The starting design is an antibody Fv modelled against a DUF424 domain-containing protein from unclassified Candidatus Micrarchaeota. Every structure and binding outcome here is a prediction, with no laboratory measurement behind it.

Target: MKTTSARSDDMYLKLHEQGKDRVIALCDRELLGGIFKQGQLCLDLKKHRSFYEGELCTEEEAMPKLEGFASINAVGKKSISFLKKAGLLKGLGILIQGVPHAQVYRVKI

Starting design: VH: QVQLQQSGAELMKPGASVKISCKATGYTFKYHATAWVKQRPGHGLEWIGEIIAYFRYINYNEKFKGKATFTADTSSNTAYMQLSSLTSEDSAVYYCARGPRRDEAGGYWGQGTTLTVSS VL: DIQMTQTTSSLSASLGDRVTISCRASQDVDDEVNWYQQKPDGTVKLLIYYATRLQSGVPSRFSGSGSGTDYSLTISNLEQEDIATYFCQQSFQVPDTFGGGTKLEIK

The predicted pose of the binder on its target:
Amino acid sequence: MKTTSARSDDMYLKLHEQGKDRVIALCDRELLGGIFKQGQLCLDLKKHRSFYEGELCTEEEAMPKLEGFASINAVGKKSISFLKKAGLLKGLGILIQGVPHAQVYRVKI
Amino acid sequence: QVQLQQSGAELMKPGASVKISCKATGYTFKYHATAWVKQRPGHGLEWIGEIIAYFRYINYNEKFKGKATFTADTSSNTAYMQLSSLTSEDSAVYYCARGPRRDEAGGYWGQGTTLTVSS
Amino acid sequence: DIQMTQTTSSLSASLGDRVTISCRASQDVDDEVNWYQQKPDGTVKLLIYYATRLQSGVPSRFSGSGSGTDYSLTISNLEQEDIATYFCQQSFQVPDTFGGGTKLEIK
């Protein structure tokens, strides 16, 4: 069996618990460790590797892990597409060098 | 075989509250957004907001905050919308819908619930 | 809010005709446009989602096109059952918004 195809395990998912709040980090597999800059904006997935590098999930595996989220921080087209399919995100987020980045909050202010 | 069945027509007095139900069958209710839409002659269709029961995630149209309150009961696969402090402006047909999302077929609507608020 | 404009509020056509209904968004909506049919009895049905994708069970004579701010629904080979009001909707940004509708009548 080949190593995982580029599409079968598309996202890193990491759960961070802050008190009773559940913060979920999502990152497309291929983006981890990258640095993306556009103007004054910088998305540094090398510096922030420990925030994003969790378990590798398909969309089906990731969905139940979102239960009870307080916020979701997502990077990459696949991670953003997943959240849009789940109904949790509208729009495109912020594009930095073609890489979308978005945050979703369960409680909107 | 997706179906959304709404509660029946309501005749209400100004100042009252009403709760409209939307029972879902044929899909995993708790994972899908249920949207609510208002239709009046001359005002077209207005999106009131949506709820995803599994996440307890609600988006209200700012215009309807304070007027509409969404709840859901996953044990009965039923979404609810409560309208408070009714006025004649609230007289409309209200629909629930499982809205489409990016790359997913959806867009199933309930049959509508007519609300009449008379002085 | 993103405004969705259907400049044609009513349209008359003959059986077998091809009609196109236009919808313009006040800003780019990234193809997150849906088309609905509302029958005279109030029944609402999704026809097209994500600008061009045909909903399951909808006849192939319905098609959607467009991008950016300009979107269209095309109905080819009109049938009697197509008498309805047609609405576009953007789902790109909260609140979702609908066009004002285009009522289609058969001559």

Numbering runs sequentially along each chain. In CDR-H2, VH F55 rests against target M63, L66, F69 and L88, while VH Y54 and Y57 form hydrogen bonds nearby. CDR-H3 lies over target K84 and K85, and VL F92 meets target G91 and L92. Salt bridges join VL E32 to target K84, and both VH E50 and VL D96 to target K90. This design is the first lead.

## Mutant 1

What happens with VH F to I at position 55, Y to T at 57 and R to Q at 102, plus VL F to L at 92?

Prediction: Computed binding goes down sharply, and the edits are dropped. No reliable pose emerges. Three aromatic rings that touched the target are gone, so lost packing is plausible, but no single edit can be blamed.

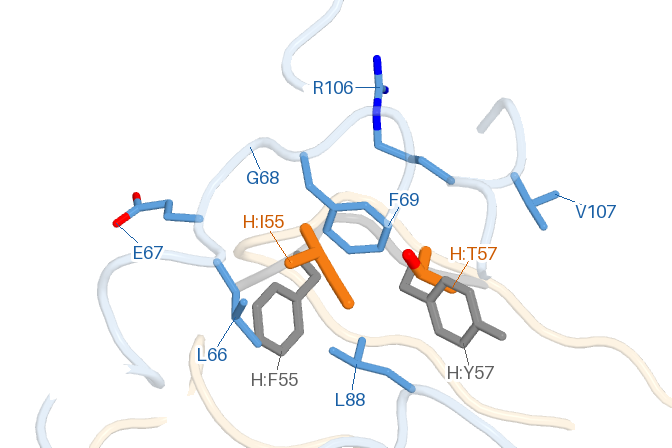
VH F to I at position 55 and Y to T at 57 near target F69 and L88, with old side chains gray, new ones orange and target residues blue. The close-ups each come from a single predicted structure, whose polar contacts are dashed; the text counts only contacts that most of the models share.

## Mutant 2

How does VH Y to M at position 57 fare?

Prediction: The predicted effect is negative. Tyrosine lay against target L88 and R106 and hydrogen-bonded to the L88 backbone. The new pose is uncertain, but methionine lacks the ring and hydroxyl that probably support those contacts.

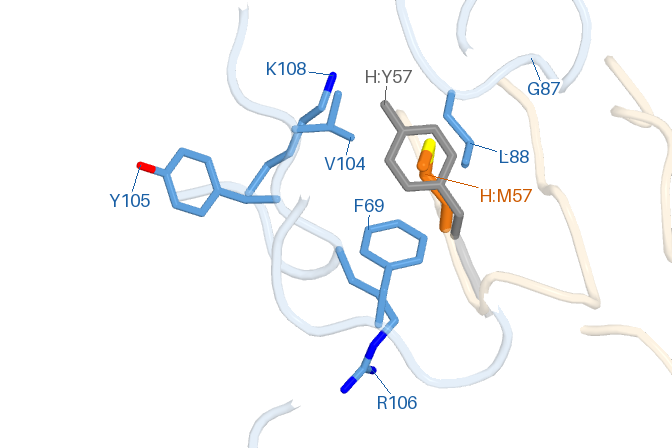
VH Y to M at position 57, overlaid on the earlier pose near target L88 and R106.

## Mutant 3

What about VH R to L at position 56 with VL F to L at 92?

Prediction: Predicted affinity falls, so the starting design remains the current lead. VH R56 only grazed target R106, whereas VL F92 rested on target G91 and L92. Leucine may cover that surface less well, though paired edits and an unresolved pose leave this open.

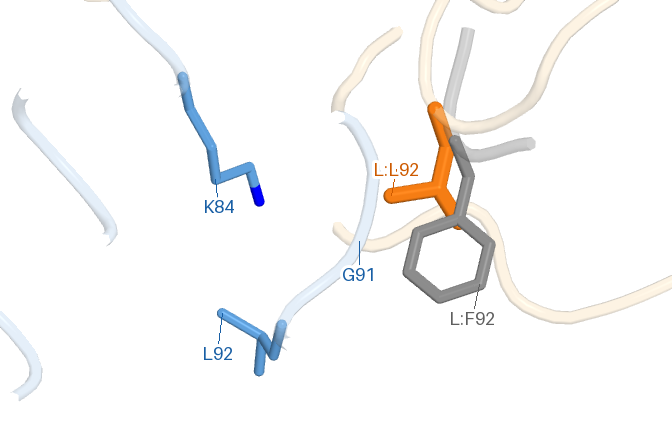
VL F to L at position 92 beside target G91 and L92.

## Mutant 4

What does VH R to Y at position 102 do?

Prediction: Predicted affinity rises, and this mutant becomes the current lead. Arginine contacted target K84. Tyrosine lies against both K84 and K85, while VH R101 gives up its packing on the latter. A neutral ring can cover the hydrocarbon stems of lysines, and probably avoids the repulsion arginine brings.

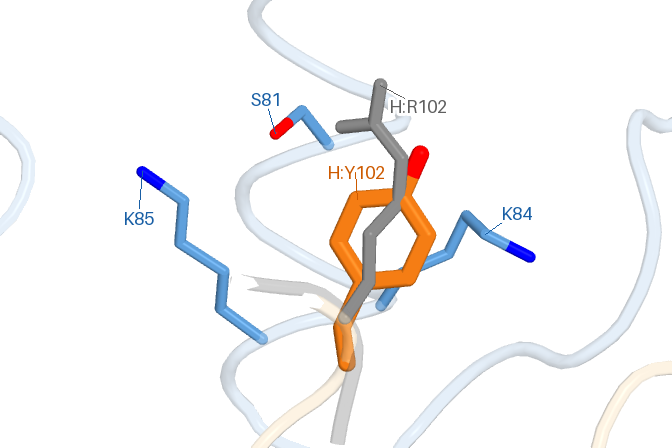
VH R to Y at position 102 beside target S81, K84 and K85.

## Mutant 5

What follows from VH Y to N at position 54 and R to D at 101?

Prediction: The predicted effect is strongly negative. VH Y54 touched target P64 and hydrogen-bonded to target E67, and VH R101 bonded to the backbone of target K85. Without a dependable new pose, the two edits cannot be separated.

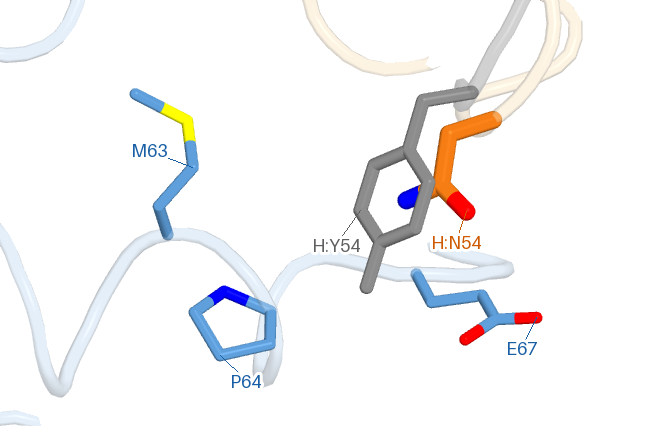
VH Y to N at position 54 near target P64 and E67.

## Mutant 6

How do VH Y to A at position 57, Y to I at 102 and D to Y at 103 combine with VL D to E at 30?

Prediction: Predicted affinity falls steeply. The mutant cannot be placed with confidence. Alanine removes the ring that met target F69, L88 and V104, and isoleucine replaces the one over the target lysines. Either may contribute, as may the other edits.

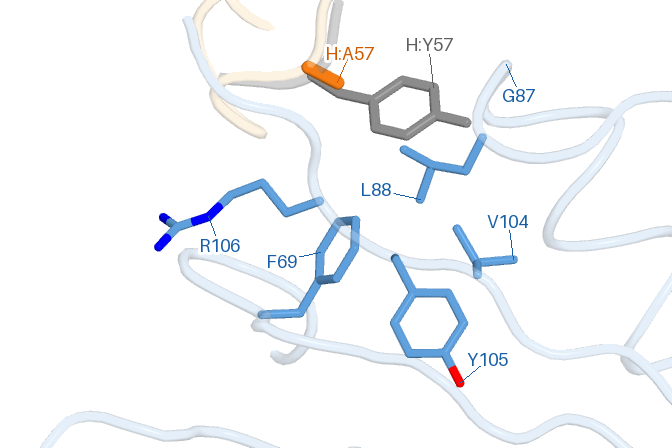
VH Y to A at position 57 near target F69, L88 and V104.

## Mutant 7

What is the effect of VH I to E at position 52?

Prediction: Computed binding goes far down. Isoleucine sat against target G87. The new pose is unreliable, but burying a charge against glycine, which has no side chain to pair with it, is likely costly.

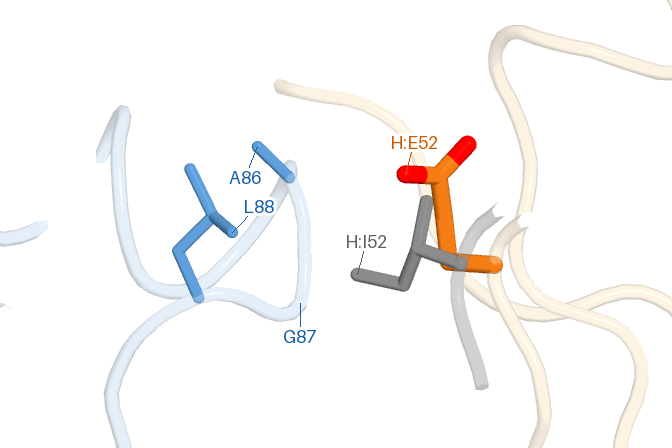
VH I to E at position 52 beside target A86, G87 and L88.

## Mutant 8

What if VH Y to R at position 102 accompanies VL F to N at 92?

Prediction: Computed binding goes down. VH R102 puts positive charge near target K84. VL N92 keeps the backbone hydrogen bond to target G91, which needs no ring, but loses the packing on target G91 and L92. Both changes could matter.

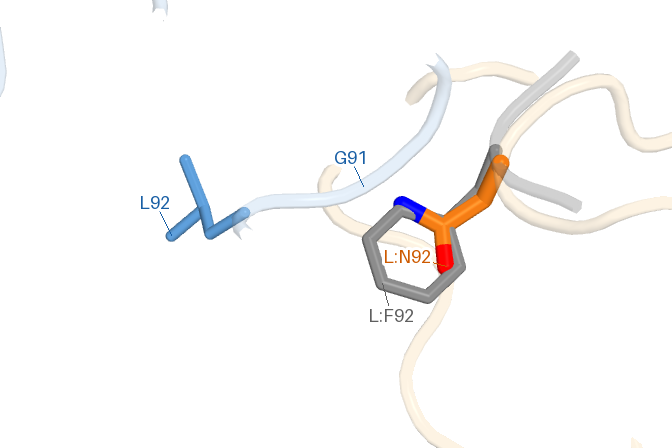
VL F to N at position 92 beside target G91 and L92.

## Mutant 9

How does VH Y to I at position 57 compare?

Prediction: Predicted affinity falls sharply, leaving mutant 4 as the current lead. No trustworthy pose results. Like methionine, isoleucine is hydrophobic but cannot reproduce tyrosine's hydrogen bond to target L88, suggesting that hydrophobicity alone is insufficient here.

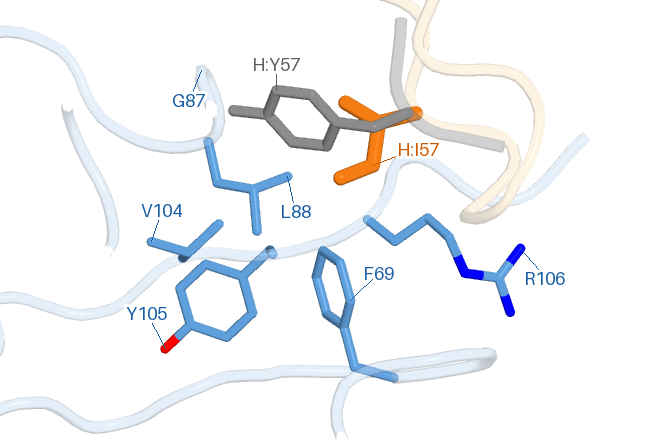
VH Y to I at position 57, overlaid on the earlier pose near target F69, L88 and V104.

## Mutant 10

What comes of VL Q to E at position 55?

Prediction: The predicted effect is positive, and the edit is kept. Neither residue makes steady contact with the target. Elsewhere, VH E104 gains packing and a salt bridge with target K85, while VH Y57 loses touch with target V104. The benefit seems indirect, perhaps through loop position or added negative charge facing a lysine-rich site.

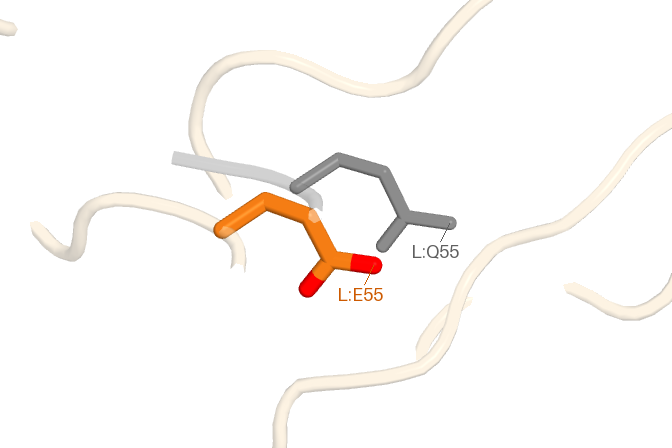
VL Q to E at position 55, with no target residue close enough to draw.

## Mutant 11

What happens with VH R to S at position 56 and VL D to N at 30?

Prediction: Computed binding goes up, and both edits join the current lead. Before and after, these positions only brush target R106 and L92, respectively. However, VH Y57 regains target V104 and adds packing and a hydrogen bond with target K108. Removing arginine may ease the approach to this basic patch, though neither edit is tested alone.

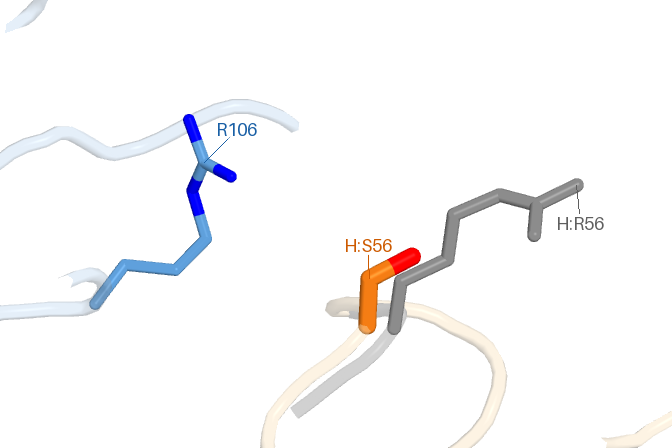
VH R to S at position 56 near target R106.

## Mutant 12

What does VL S to G at position 91 do?

Prediction: Predicted affinity is about unchanged, and the edit is not kept. Both residues merely skim target K90, so the serine hydroxyl appears to contribute little.

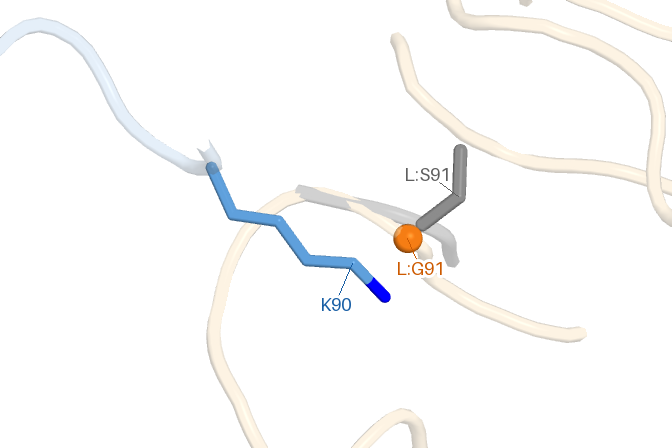
VL S to G at position 91 near target K90.

## Mutant 13

What about VH A to S at position 105?

Prediction: The predicted effect is roughly neutral, and the current lead stands. Neither residue holds a contact with the target, consistent with a small change being tolerated.

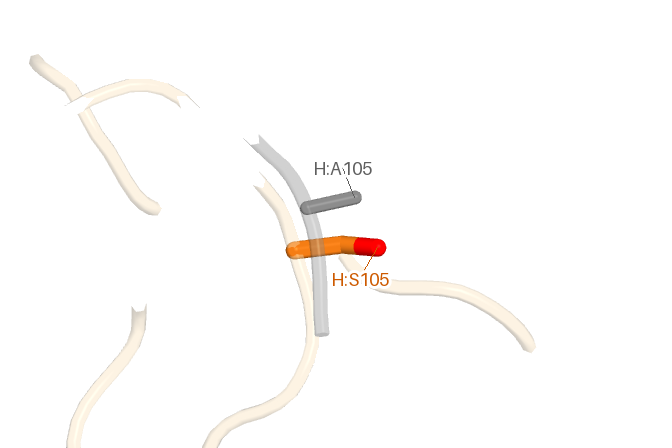
VH A to S at position 105, with no target residue near enough to show.

## Mutant 14

How does VH Y to L at position 54 fare?

Prediction: Computed binding stays about level, and tyrosine is retained. Leucine still rests on target E67 but loses the hydrogen bonds to target P64 and E67. New packing may compensate: VH I52 reaches target L88, VH F55 target E67, and VH R101 target K85.

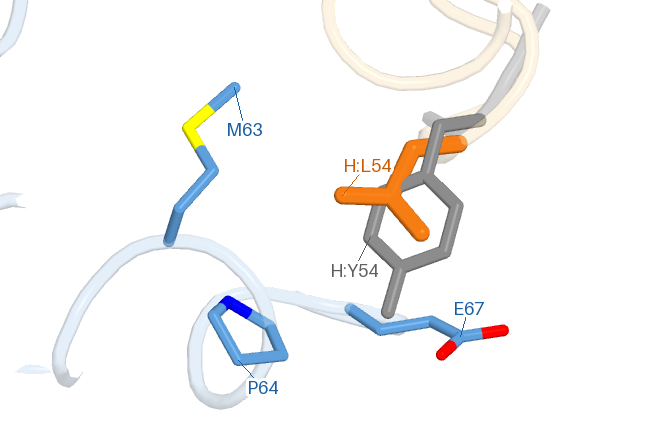
VH Y to L at position 54 beside target M63, P64 and E67.

## Mutant 15

What is the effect of VH Y to R at position 102 alone?

Prediction: Predicted affinity falls a long way. Tyrosine covered target S81, K84 and K85, whereas arginine brings a like charge close to K84. VH Y57 and N59 also lose their hydrogen bonds to target K108. This mirrors mutant 4 and supports the inference that a neutral ring suits this spot better than a positive charge.

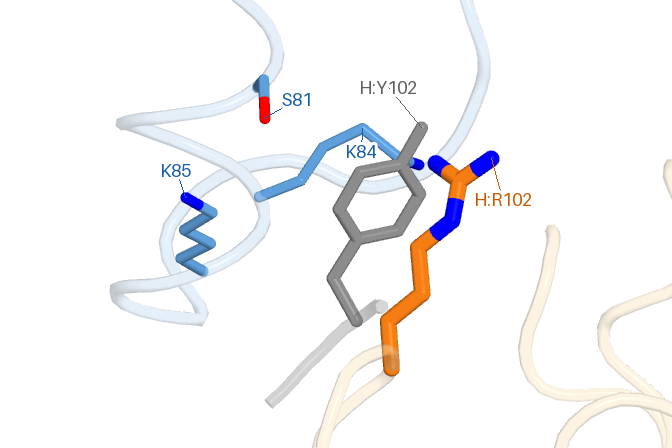
VH Y to R at position 102 beside target S81, K84 and K85.

## Mutant 16

What follows from VH I to L at position 52, Y to R at 57 and R to N at 101, plus VL S to T at 91?

Prediction: The predicted effect is strongly negative, so mutant 11 remains the current lead. The pose is unresolved. VH Y57 touched target F69, L88, V104, R106 and K108, and arginine might be repelled by the last two, but the other edits could share responsibility.

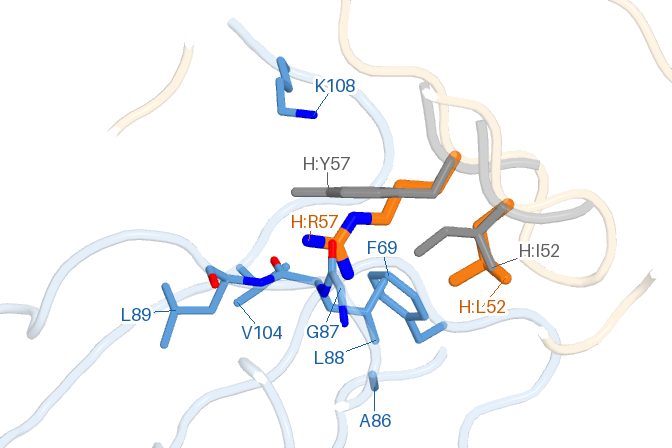
VH Y to R at position 57 and I to L at 52, overlaid on the earlier pose near target G87, L88 and K108.

## Mutant 17

How do VH I to R at position 58, G to L at 99, R to P at 101 and A to S at 105 combine?

Prediction: Predicted affinity rises, and all four edits are kept. VH position 58 still only grazes target K108, and VH positions 99 and 105 make no steady target contact. Proline gives up the hydrogen bond to target K85, and VH Y57 loses packing on target F69 and V104. These contacts do not explain the gain.

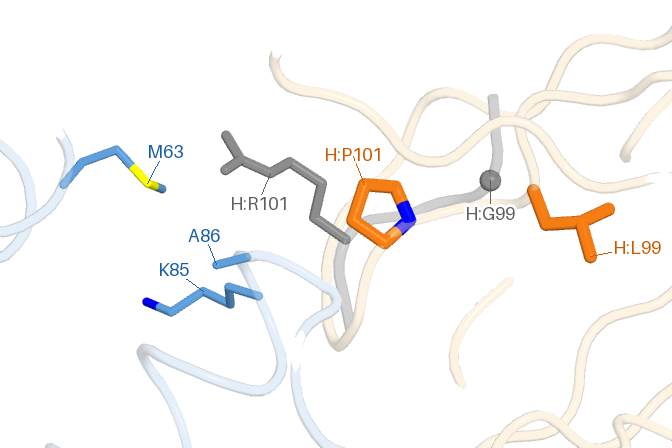
VH R to P at position 101 and G to L at 99, with target M63, K85 and A86.

## The final design

Mutant 17 is the best overall, with predicted affinity far above the start and a confidently modelled interface. It carries VH S56, R58, L99, P101, Y102 and S105, plus VL N30 and E55.

Final design: VH: QVQLQQSGAELMKPGASVKISCKATGYTFKYHATAWVKQRPGHGLEWIGEIIAYFSYRNYNEKFKGKATFTADTSSNTAYMQLSSLTSEDSAVYYCARLPPYDESGGYWGQGTTLTVSS VL: DIQMTQTTSSLSASLGDRVTISCRASQDVNDEVNWYQQKPDGTVKLLIYYATRLESGVPSRFSGSGSGTDYSLTISNLEQEDIATYFCQQSFQVPDTFGGGTKLEIK

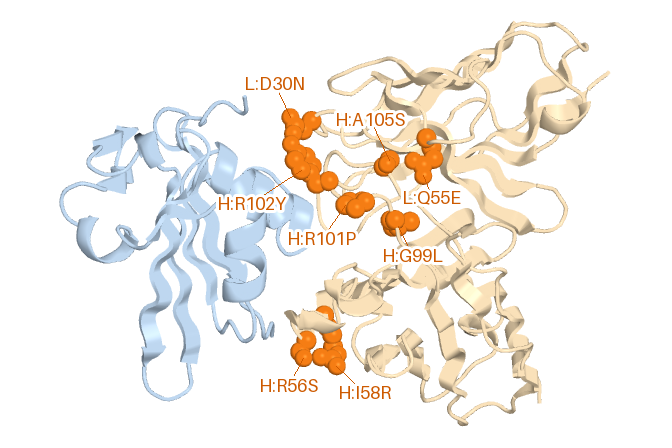
The whole final complex, with the target pale blue, the binder pale orange and side chains that differ from the start as orange spheres.

## What this target wants

The predictions favor hydrophobic and aromatic packing from CDR-H2: VH I52 on target G87, VH F55 among target M63, L66, F69 and L88, and VH Y57 packing and hydrogen-bonding with target L88 and K108. VH position 54 accepts tyrosine or leucine. VL F92 covers target G91 and L92, though it and VH F55 are never edited alone.

Around the target's lysines, the predictions favor a neutral ring at VH position 102 and acidic partners, with VL E32 pairing with target K84 and VL D96 with target K90. They argue against arginine at VH 102, glutamate at VH 52, and methionine or isoleucine in place of VH Y57. Charge is best judged position by position, since the final design gains an arginine at VH 58, on the edge of the interface.